# A nanobody against the NUDIX hydrolase YjhB

The starting design is a 122-residue nanobody that lays its CDR3 loop along a strand of YjhB, a NUDIX-family ADP-ribose pyrophosphatase from Bacillota. Every structure and outcome here is a model's prediction, untested by experiment.

Target sequence: MVMGMMKWEESYLGRLRNAMGNQKIINVSVRGIIQDGENRVLLVRRRDNGKWVMPAGSLEINESVLDGLKREIKEETGIEVEEAELIAIYSDPKYSYVSWGFEYQMLALVFHVTKWSGILKEQTDETLDARFFDLEQLSLLNLPELYMETIEDLKKFKRSGKVILK

Starting design: QVQLVESGGGLVQPGGSLRLSCAASGFTISSVRTTWVRQAPGKGPEWIADIHGNIADVRDDSTKGRFTISRDNAKNTLYLQMTSLKPEDTALYYCTADLTTLTRTYGYTDYRGPGTQVTVSS

Predicted complex (target, then binder):
């Protein structure tokens, strides 16, 4: 059973981190690119660090990748994912990151959400704001290179139809 | 080695004031986004304020007008000035630093200190 506002300590990644101490661990995550009719990209602002991020979260035990995507996007935005396509898998060690001083290697399953419904919630238990941004607005946010790479990979996927493995 | 150490917390009466400090070492504090975050008992962490370059941003719901973030570059130290404190401000306060641009990682890279306790009680 997955609770809507699962605490870090109850989550799989949180339990794994607690068991592994300071060791680098792999985080299996899902990420959703959601666009409006003007091709603006949805970002959410996290309550815990105030950063703008794409809707994303870690996969939980007993959960498929698609169900995890639907859950994370619903929890963070209120949006119902109806259709999504896998466009990329990011797994190269260069996608490693540090969160709160702990090292993680990323294994990210990147989806383009092709159909969605519902009303965007600007605030949830996990998010303090949510907005669609055009490319100019995105550049002003000083986002990590990964986000611009992700947007470019969506363009490449639309041209080739081939999932990008990195 | 990156290190952040907070101080200045304590017990204060409602309506009181505190100034929190976060001493940074291993990086230049003015070169990165630095942030104050708090975590109240039984709740998740919540962002309060950040400063990046010369731009400060303070969360505008329950803390706007009462809290001010600042930085002393010579001391490599981040500050949070809190006034008109309320019981709901009771929390562990800690600072974070986003070193993403310094480390050239593809995702966010951030660090935090152990925090300093603020307790507002009559």
């Amino acid at each position: 059973m997955v609770m809507g506002m699962m605490k870090w300590e109850e989550s799989y990644l949180g339990r794994l981190r607690n068991a592994m101490g300071n060791q680098k661990i792999i985080n299996v995550s899902v990420r959703g690119i959601i666009q409006d009719g003007e091709n603006r990209v949805l970002l959410v602002r996290r309550r815990d660090n105030g950063k703008w991020v794409m809707p994303a979260g870690s996969l939980e035990i007993n959960e498929s990748v698609l169900d995890g995507l639907k859950r994370e996007i619903k929890e963070e935005t209120g949006i119902e994912v109806e259709e999504a396509e896998l466009i990329a898998i990011y797994s190269d060690p260069k996608y490693s990151y540090v969160s709160w001083g702990f090292e993680y290697q990323m294994l990210a399953l990147v989806f383009h959400v092709t159909k969605w419904s519902g009303i965007l919630k600007e605030q949830t238990d996990e998010t303090l704001d949510a907005r669609f941004f055009d490319l100019e607005q995105l550049s002003l946010l000083n986002l990590p290179e990964l986000y611009m790479e992700t947007i470019e990979d969506l363009k490449k996927f639309k041209r080739s139809g081939k999932v990008i493995l990195k | 080695q990156v290190q952040l150490v907070e101080s200045g917390g304590g017990l204060v009466q409602p309506g009181g004031s505190l100034r929190l400090s976060c001493a940074a070492s291993g990086f230049t504090i003015s070169s990165v986004r630095t942030t104050w975050v708090r975590q109240a008992p039984g709740k998740g962490p919540e962002w309060i304020a950040d400063i990046h370059g010369n731009i400060a941003d303070v969360r505008d719901d329950s803390t706007k007008g009462r809290f001010t973030i600042s930085r002393d570059n010579a001391k490599n130290t981040l500050y949070l000035q809190m006034t008109s404190l309320k019981p709901e401000d009771t929390a562990l306060y800690y600072c974070t630093a986003d070193l993403t641009t310094l480390t050239r990682t593809y995702g966010y890279t951030d660090y935090r200190g152990p925090g300093t306790q603020v307790t507002v009680s009559s």

Numbering is sequential along each chain, with no antibody scheme. Binder Y108 and D110 form backbone hydrogen bonds with the target's V98–G101 stretch, while binder Y106 rests against neighbouring helices. Binder D98 and D110 pair with target K51, and binder D57 with target R45. The nanobody's framework meets target W100 and R47–G50.

## The charged patch and its surroundings

Binder D57 in CDR2 forms a salt bridge with target R45. Binder Y108 lies against target K51, V53 and P144 and hydrogen-bonds to the backbones of W52 and V98. What is the binding verdict on D57E/Y108P?

Favorable: predicted binding is stronger, and this variant becomes the working design. E57 keeps the salt bridge, while P108 keeps only the backbone bond to target V98. Proline may stiffen CDR3, or the longer acid may reach its partner more easily, but neither replacement is tested alone.

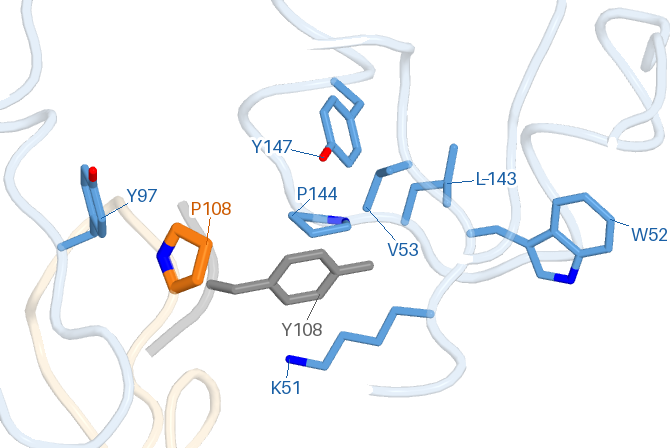
Y108P, with the old side chain gray, the new one orange, and target residues including K51, W52, V53 and P144 blue. Dashes in these pictures mark polar contacts in a single prediction; the discussion ignores those that don't recur across predictions.

Binder T34 in CDR1 has no lasting contact with the target. Is T34M likely to hurt the interaction?

No, the predicted interaction stays about the same, and T34 is retained. Methionine also finds no steady partner, which probably explains the indifference.

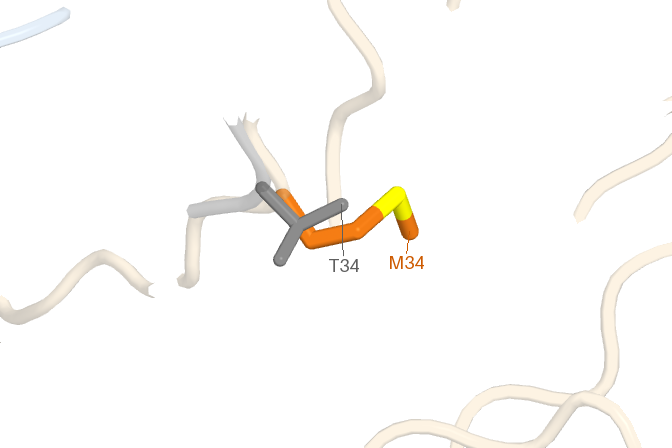
T34M, with no target residue near enough to draw.

## CDR3 and CDR1

Binder G107 makes a backbone hydrogen bond with target S96. Does binding rise after G107V?

No, predicted binding falls sharply. Valine touches target Y97 and L146, but the bond to S96 disappears. Glycine may allow a backbone shape or close approach that a side chain obstructs.

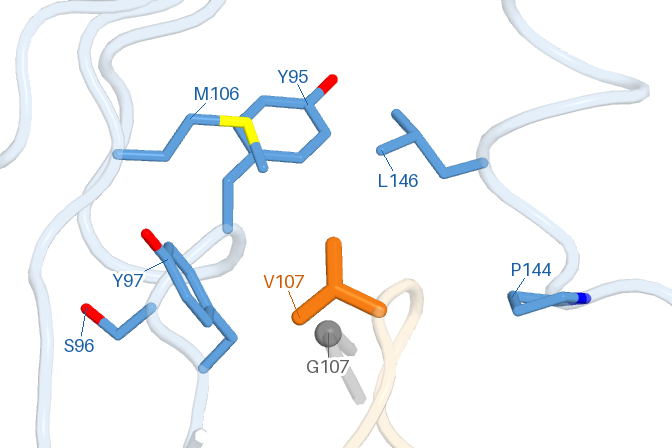
G107V beside target S96, Y97 and L146.

Binder D110 pairs with target K51 and bonds to the backbones of V98, W100 and G101. If D110W goes into the binder, is the complex more or less stable?

Much less stable, in the model. Tryptophan keeps the backbone bonds and leans on target S99 and W100, but the salt bridge goes. Binder R33 also loses target N49 and K51, although binder Y106 gains target K94. Extra bulk apparently cannot substitute for a well-placed charge.

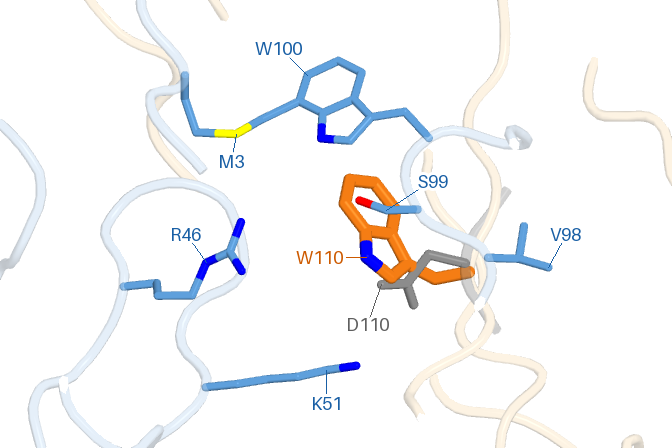
D110W near target K51, V98, S99 and W100.

Binder R33 bonds to the backbone of target N49 and lies against K51 despite their like charges. Binder Y111 touches target V98 and G101. What is the verdict on R33K/Y111N?

Strongly unfavorable: predicted binding is far weaker. The model cannot place the binder reliably, so there are no new contacts to explain the loss or assign it to either replacement.

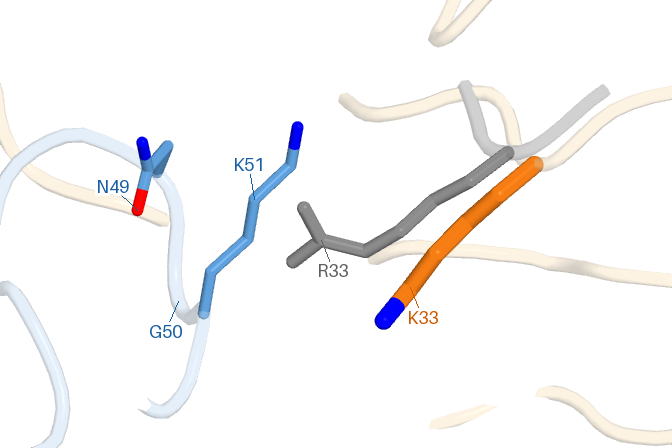
R33K with target N49, G50 and K51.

The working design still has G107, bonded to the backbone of target S96. Is G107E likely to hurt the interaction?

Yes, the predicted damage is large. The binder shifts, and E107 pairs with target R46. Binder R104 pairs with target E145 but nears the positive K94, binder T105 meets target Y97, and binder Y106 loses target Y95, E145 and E149. Together with the valine result, this suggests that the original fit depends on glycine.

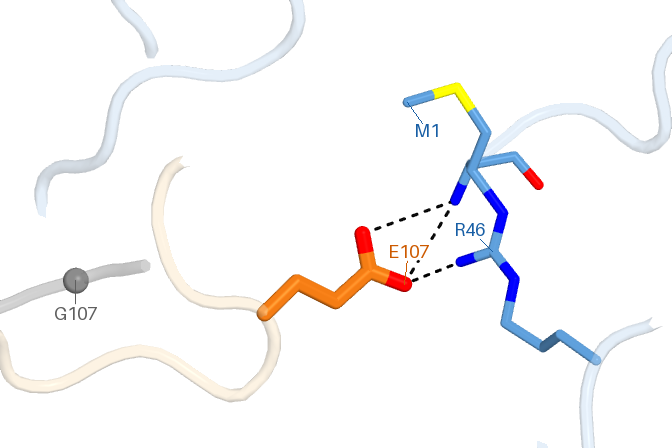
G107E near target M1 and R46, with the old binder laid onto the new pose.

Binder R33 spans target N49 and K51. Does binding rise after R33W?

No, it is predicted to fall. Tryptophan gives up those contacts and only grazes target N142, while binder W47 loses target L128. Arginine's hydrogen bond and packing seem to outweigh any repulsion from the lysine.

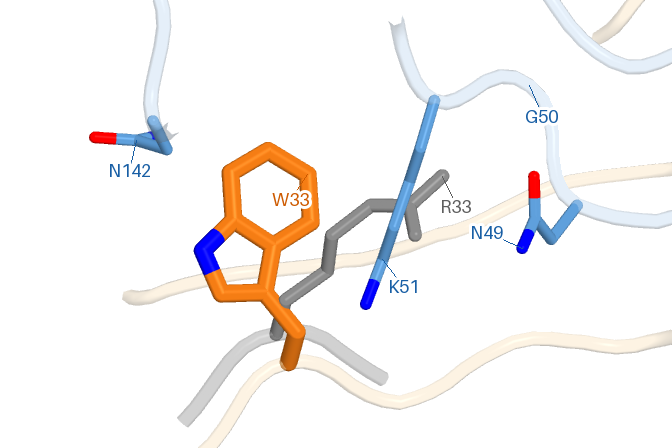
R33W among target N49, G50, K51 and N142.

## CDR2 and the paired strand

Binder E57 forms the salt bridge with target R45. With E57W, is the complex more or less stable?

Less stable, by prediction. Tryptophan makes no persistent contact, so the missing charge pair is the likely cause.

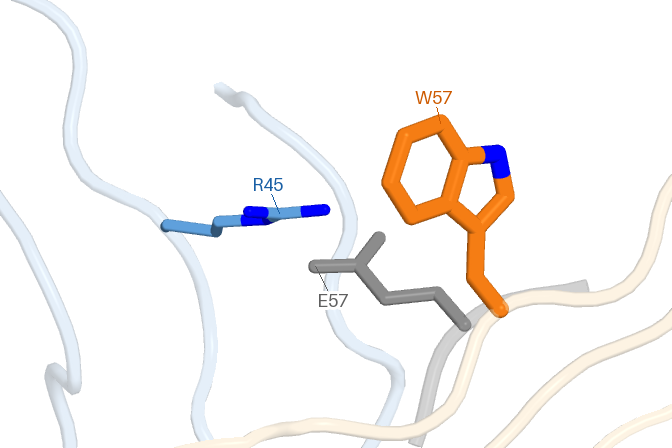
E57W beside target R45.

Binder T105 brushes target S96, and binder D110 holds target K51 and the V98–G101 backbone. What is the verdict on T105S/D110L?

Unfavorable: computed binding is weaker. S105 has no steady partner. L110 keeps the backbone bonds and touches target W100, which binder Y94 no longer reaches. The lost salt bridge is a plausible cause, though the serine may contribute.

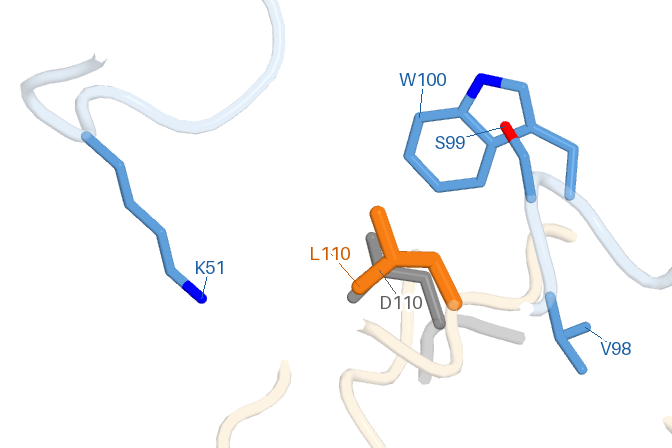
D110L near target K51, V98, S99 and W100.

Binder T109 rests against target V98. Is T109Q likely to hurt the interaction?

No, it is predicted to help, and Q109 joins the working design. Glutamine only skims target S96, Y97 and V98. Binder V37 gains target W100, binder Y106 trades target L146 and E149 for K94, and binder D110 loses its backbone bond to target W100. These mixed changes do not clearly explain the gain.

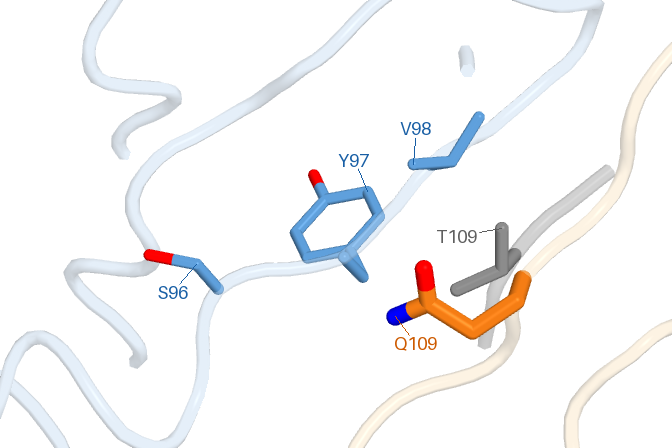
T109Q alongside target S96, Y97 and V98.

Binder E57 pairs with target R45, while binder R59 touches target L128 and sits near the like-charged R47. Does binding rise after E57Q/R59W?

No, modelled binding falls. Q57 makes only glancing contact with target R45, and W59 stays against target L128. Binder W47 gains target D48, and binder R33 stops resting on target K51. Losing the salt bridge may outweigh any relief of repulsion, though the two effects are not separated.

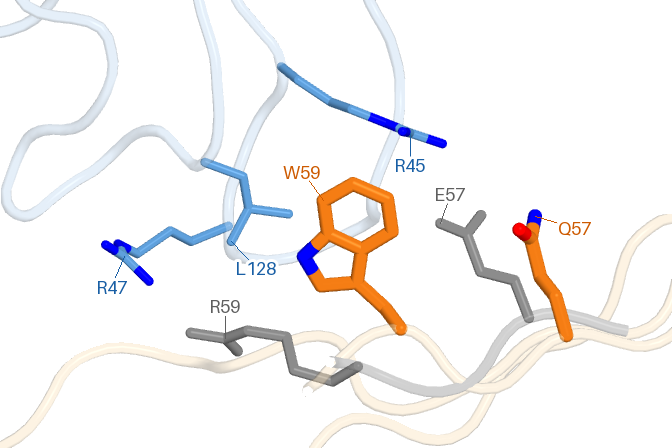
E57Q/R59W with target R45, R47 and L128.

Binder E57 and D98 form salt bridges with target R45 and K51, respectively. If E57H/D98N goes in, is the complex more or less stable?

Far less stable, the model predicts. H57 has no steady contact, and N98 just brushes target K51. Binder W47 loses target L128, while binder Y106 adds contacts with target K94, E145 and L146. Removing both charge pairs probably drives the loss, in unknown shares.

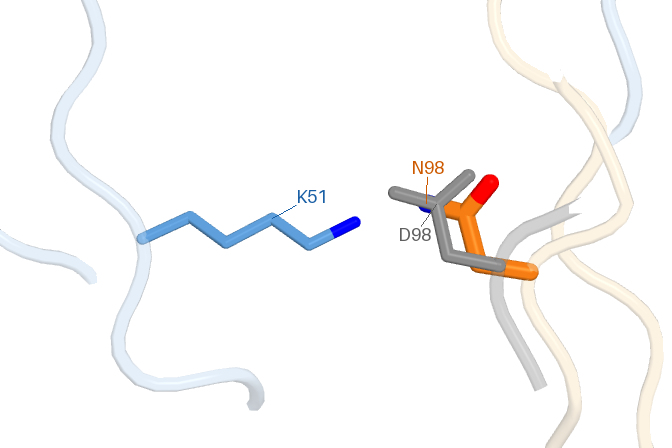
D98N beside target K51.

Binder P108 and D110 both bond to the backbone of target V98, and the aspartate also holds target G101 and K51. What is the verdict on P108D/D110A?

Unfavorable: weaker binding is expected. The backbone bonds survive, and A110 adds one to target W100, which gains binder T96 and loses binder P45. D108 does not take over the salt bridge, suggesting that the acid's location matters, although losing proline may also cost something.

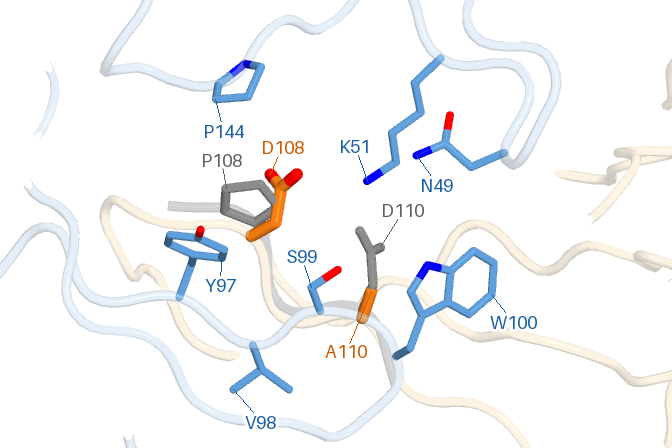
P108D/D110A near target K51, Y97, V98 and W100.

Binder D110 reaches target K51 with a short acidic side chain. Is lengthening it through D110E likely to hurt the interaction?

Yes, it is predicted to hurt. Glutamate keeps the salt bridge and backbone bonds and adds a bond to target W100, so the contacts do not explain the loss. Aspartate's length may simply fit better.

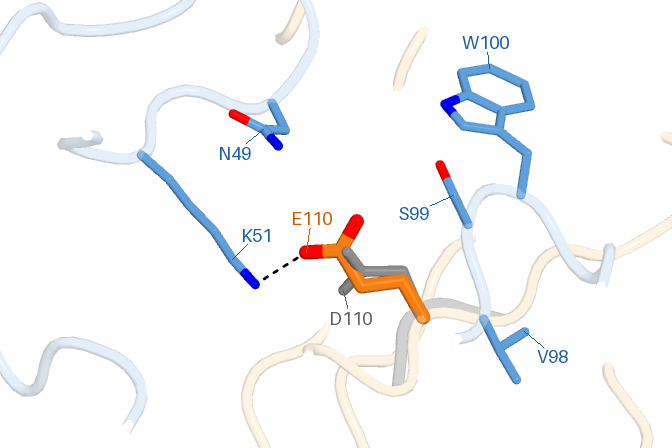
D110E near target N49, K51, V98 and W100.

## Where CDR3 meets the helices

Binder Y106 now lies against target K94 and Y95. Does binding rise after Y106L?

Yes, predicted binding rises, and L106 enters the working design. Leucine keeps both contacts, touches target E145 and forms a backbone hydrogen bond with target K94. A smaller hydrophobic side chain may let the loop settle closer.

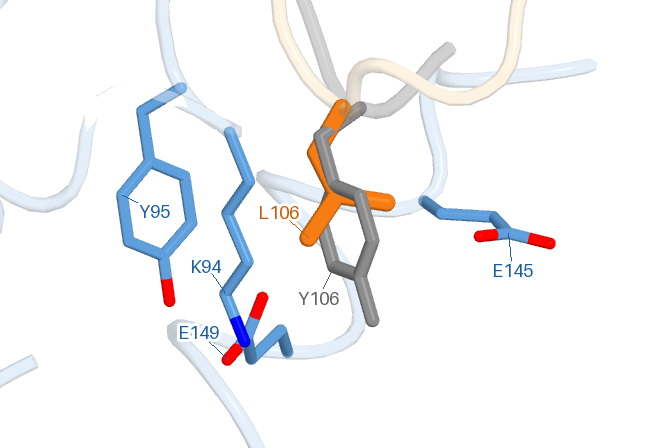
Y106L among target K94, Y95, E145 and E149.

Binder L106 touches target K94, Y95 and E145, while binder D110 holds target K51, V98 and G101. With L106T/D110I, is the complex more or less stable?

Much less stable in the prediction, which yields no trustworthy arrangement to inspect. Isoleucine cannot form a salt bridge and threonine offers less hydrophobic surface, so either or both could be responsible.

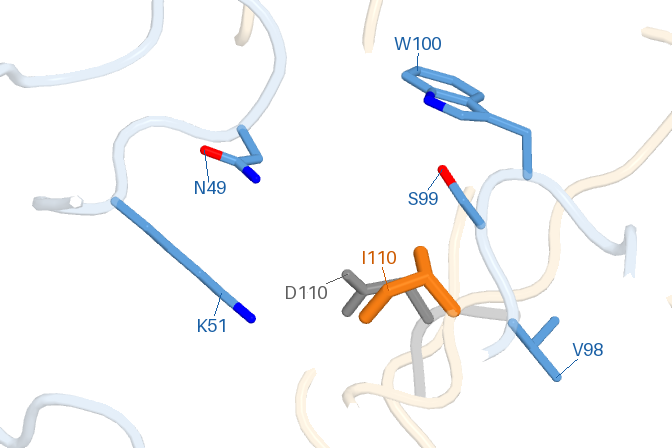
D110I with target K51, V98, S99 and W100.

Binder L106 remains nestled against target K94, Y95 and E145. What is the verdict on L106E?

Strongly unfavorable: computed binding is far weaker. Glutamate keeps the contacts with target K94 and Y95, including the backbone bond, but loses E145 and sits near the negative E149. Repulsion from this acidic helix is the likely reason.

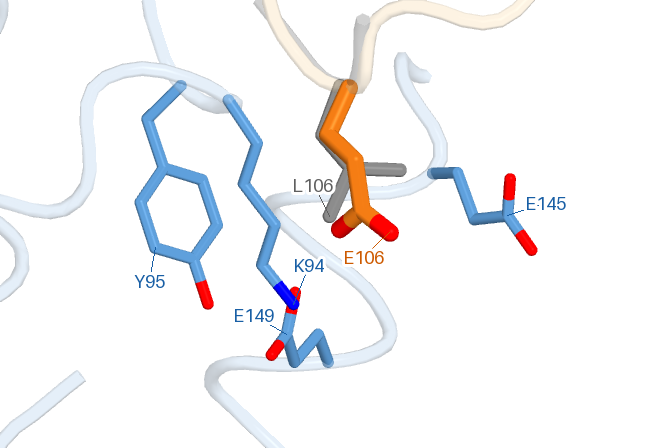
L106E among target K94, Y95, E145 and E149.

## The whole interface

The best design carries D57E/Y106L/Y108P/T109Q. It is predicted to bind far better than the starting design, with a confidently modelled interface.

Final design: QVQLVESGGGLVQPGGSLRLSCAASGFTISSVRTTWVRQAPGKGPEWIADIHGNIAEVRDDSTKGRFTISRDNAKNTLYLQMTSLKPEDTALYYCTADLTTLTRTLGPQDYRGPGTQVTVSS

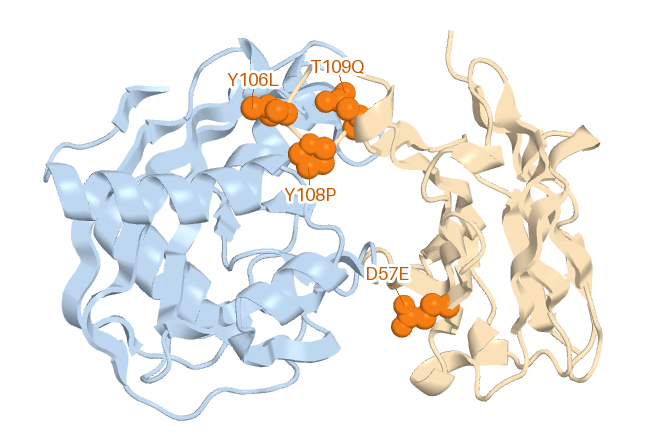
The final complex, with the target pale blue, the binder pale orange and side chains that differ from the start as orange spheres.

The predictions favor a binder that meets the target's positive charges with well-placed acids: binder E57 facing target R45, and binder D98 and D110 facing target K51. At binder position 110, aspartate outperforms even glutamate. The evidence for D98 comes only from a paired replacement.

Along CDR3, they favor leucine at 106, glycine at 107 and glutamine at 109, with backbone bonds to target K94, V98 and G101. In the final design, binder Q109 also bonds to the backbone of target S96. Proline fits at binder position 108, though its own contribution is unresolved. Binder R33 is worth keeping beside target N49, and the framework contacts around target W100 and R47–G50 remain part of the interface without being probed directly.

The predictions disfavor removing the binder's interface acids, adding a side chain at 107, placing a negative charge at 106, or trading polar contacts for tryptophan at 33, 57 or 110.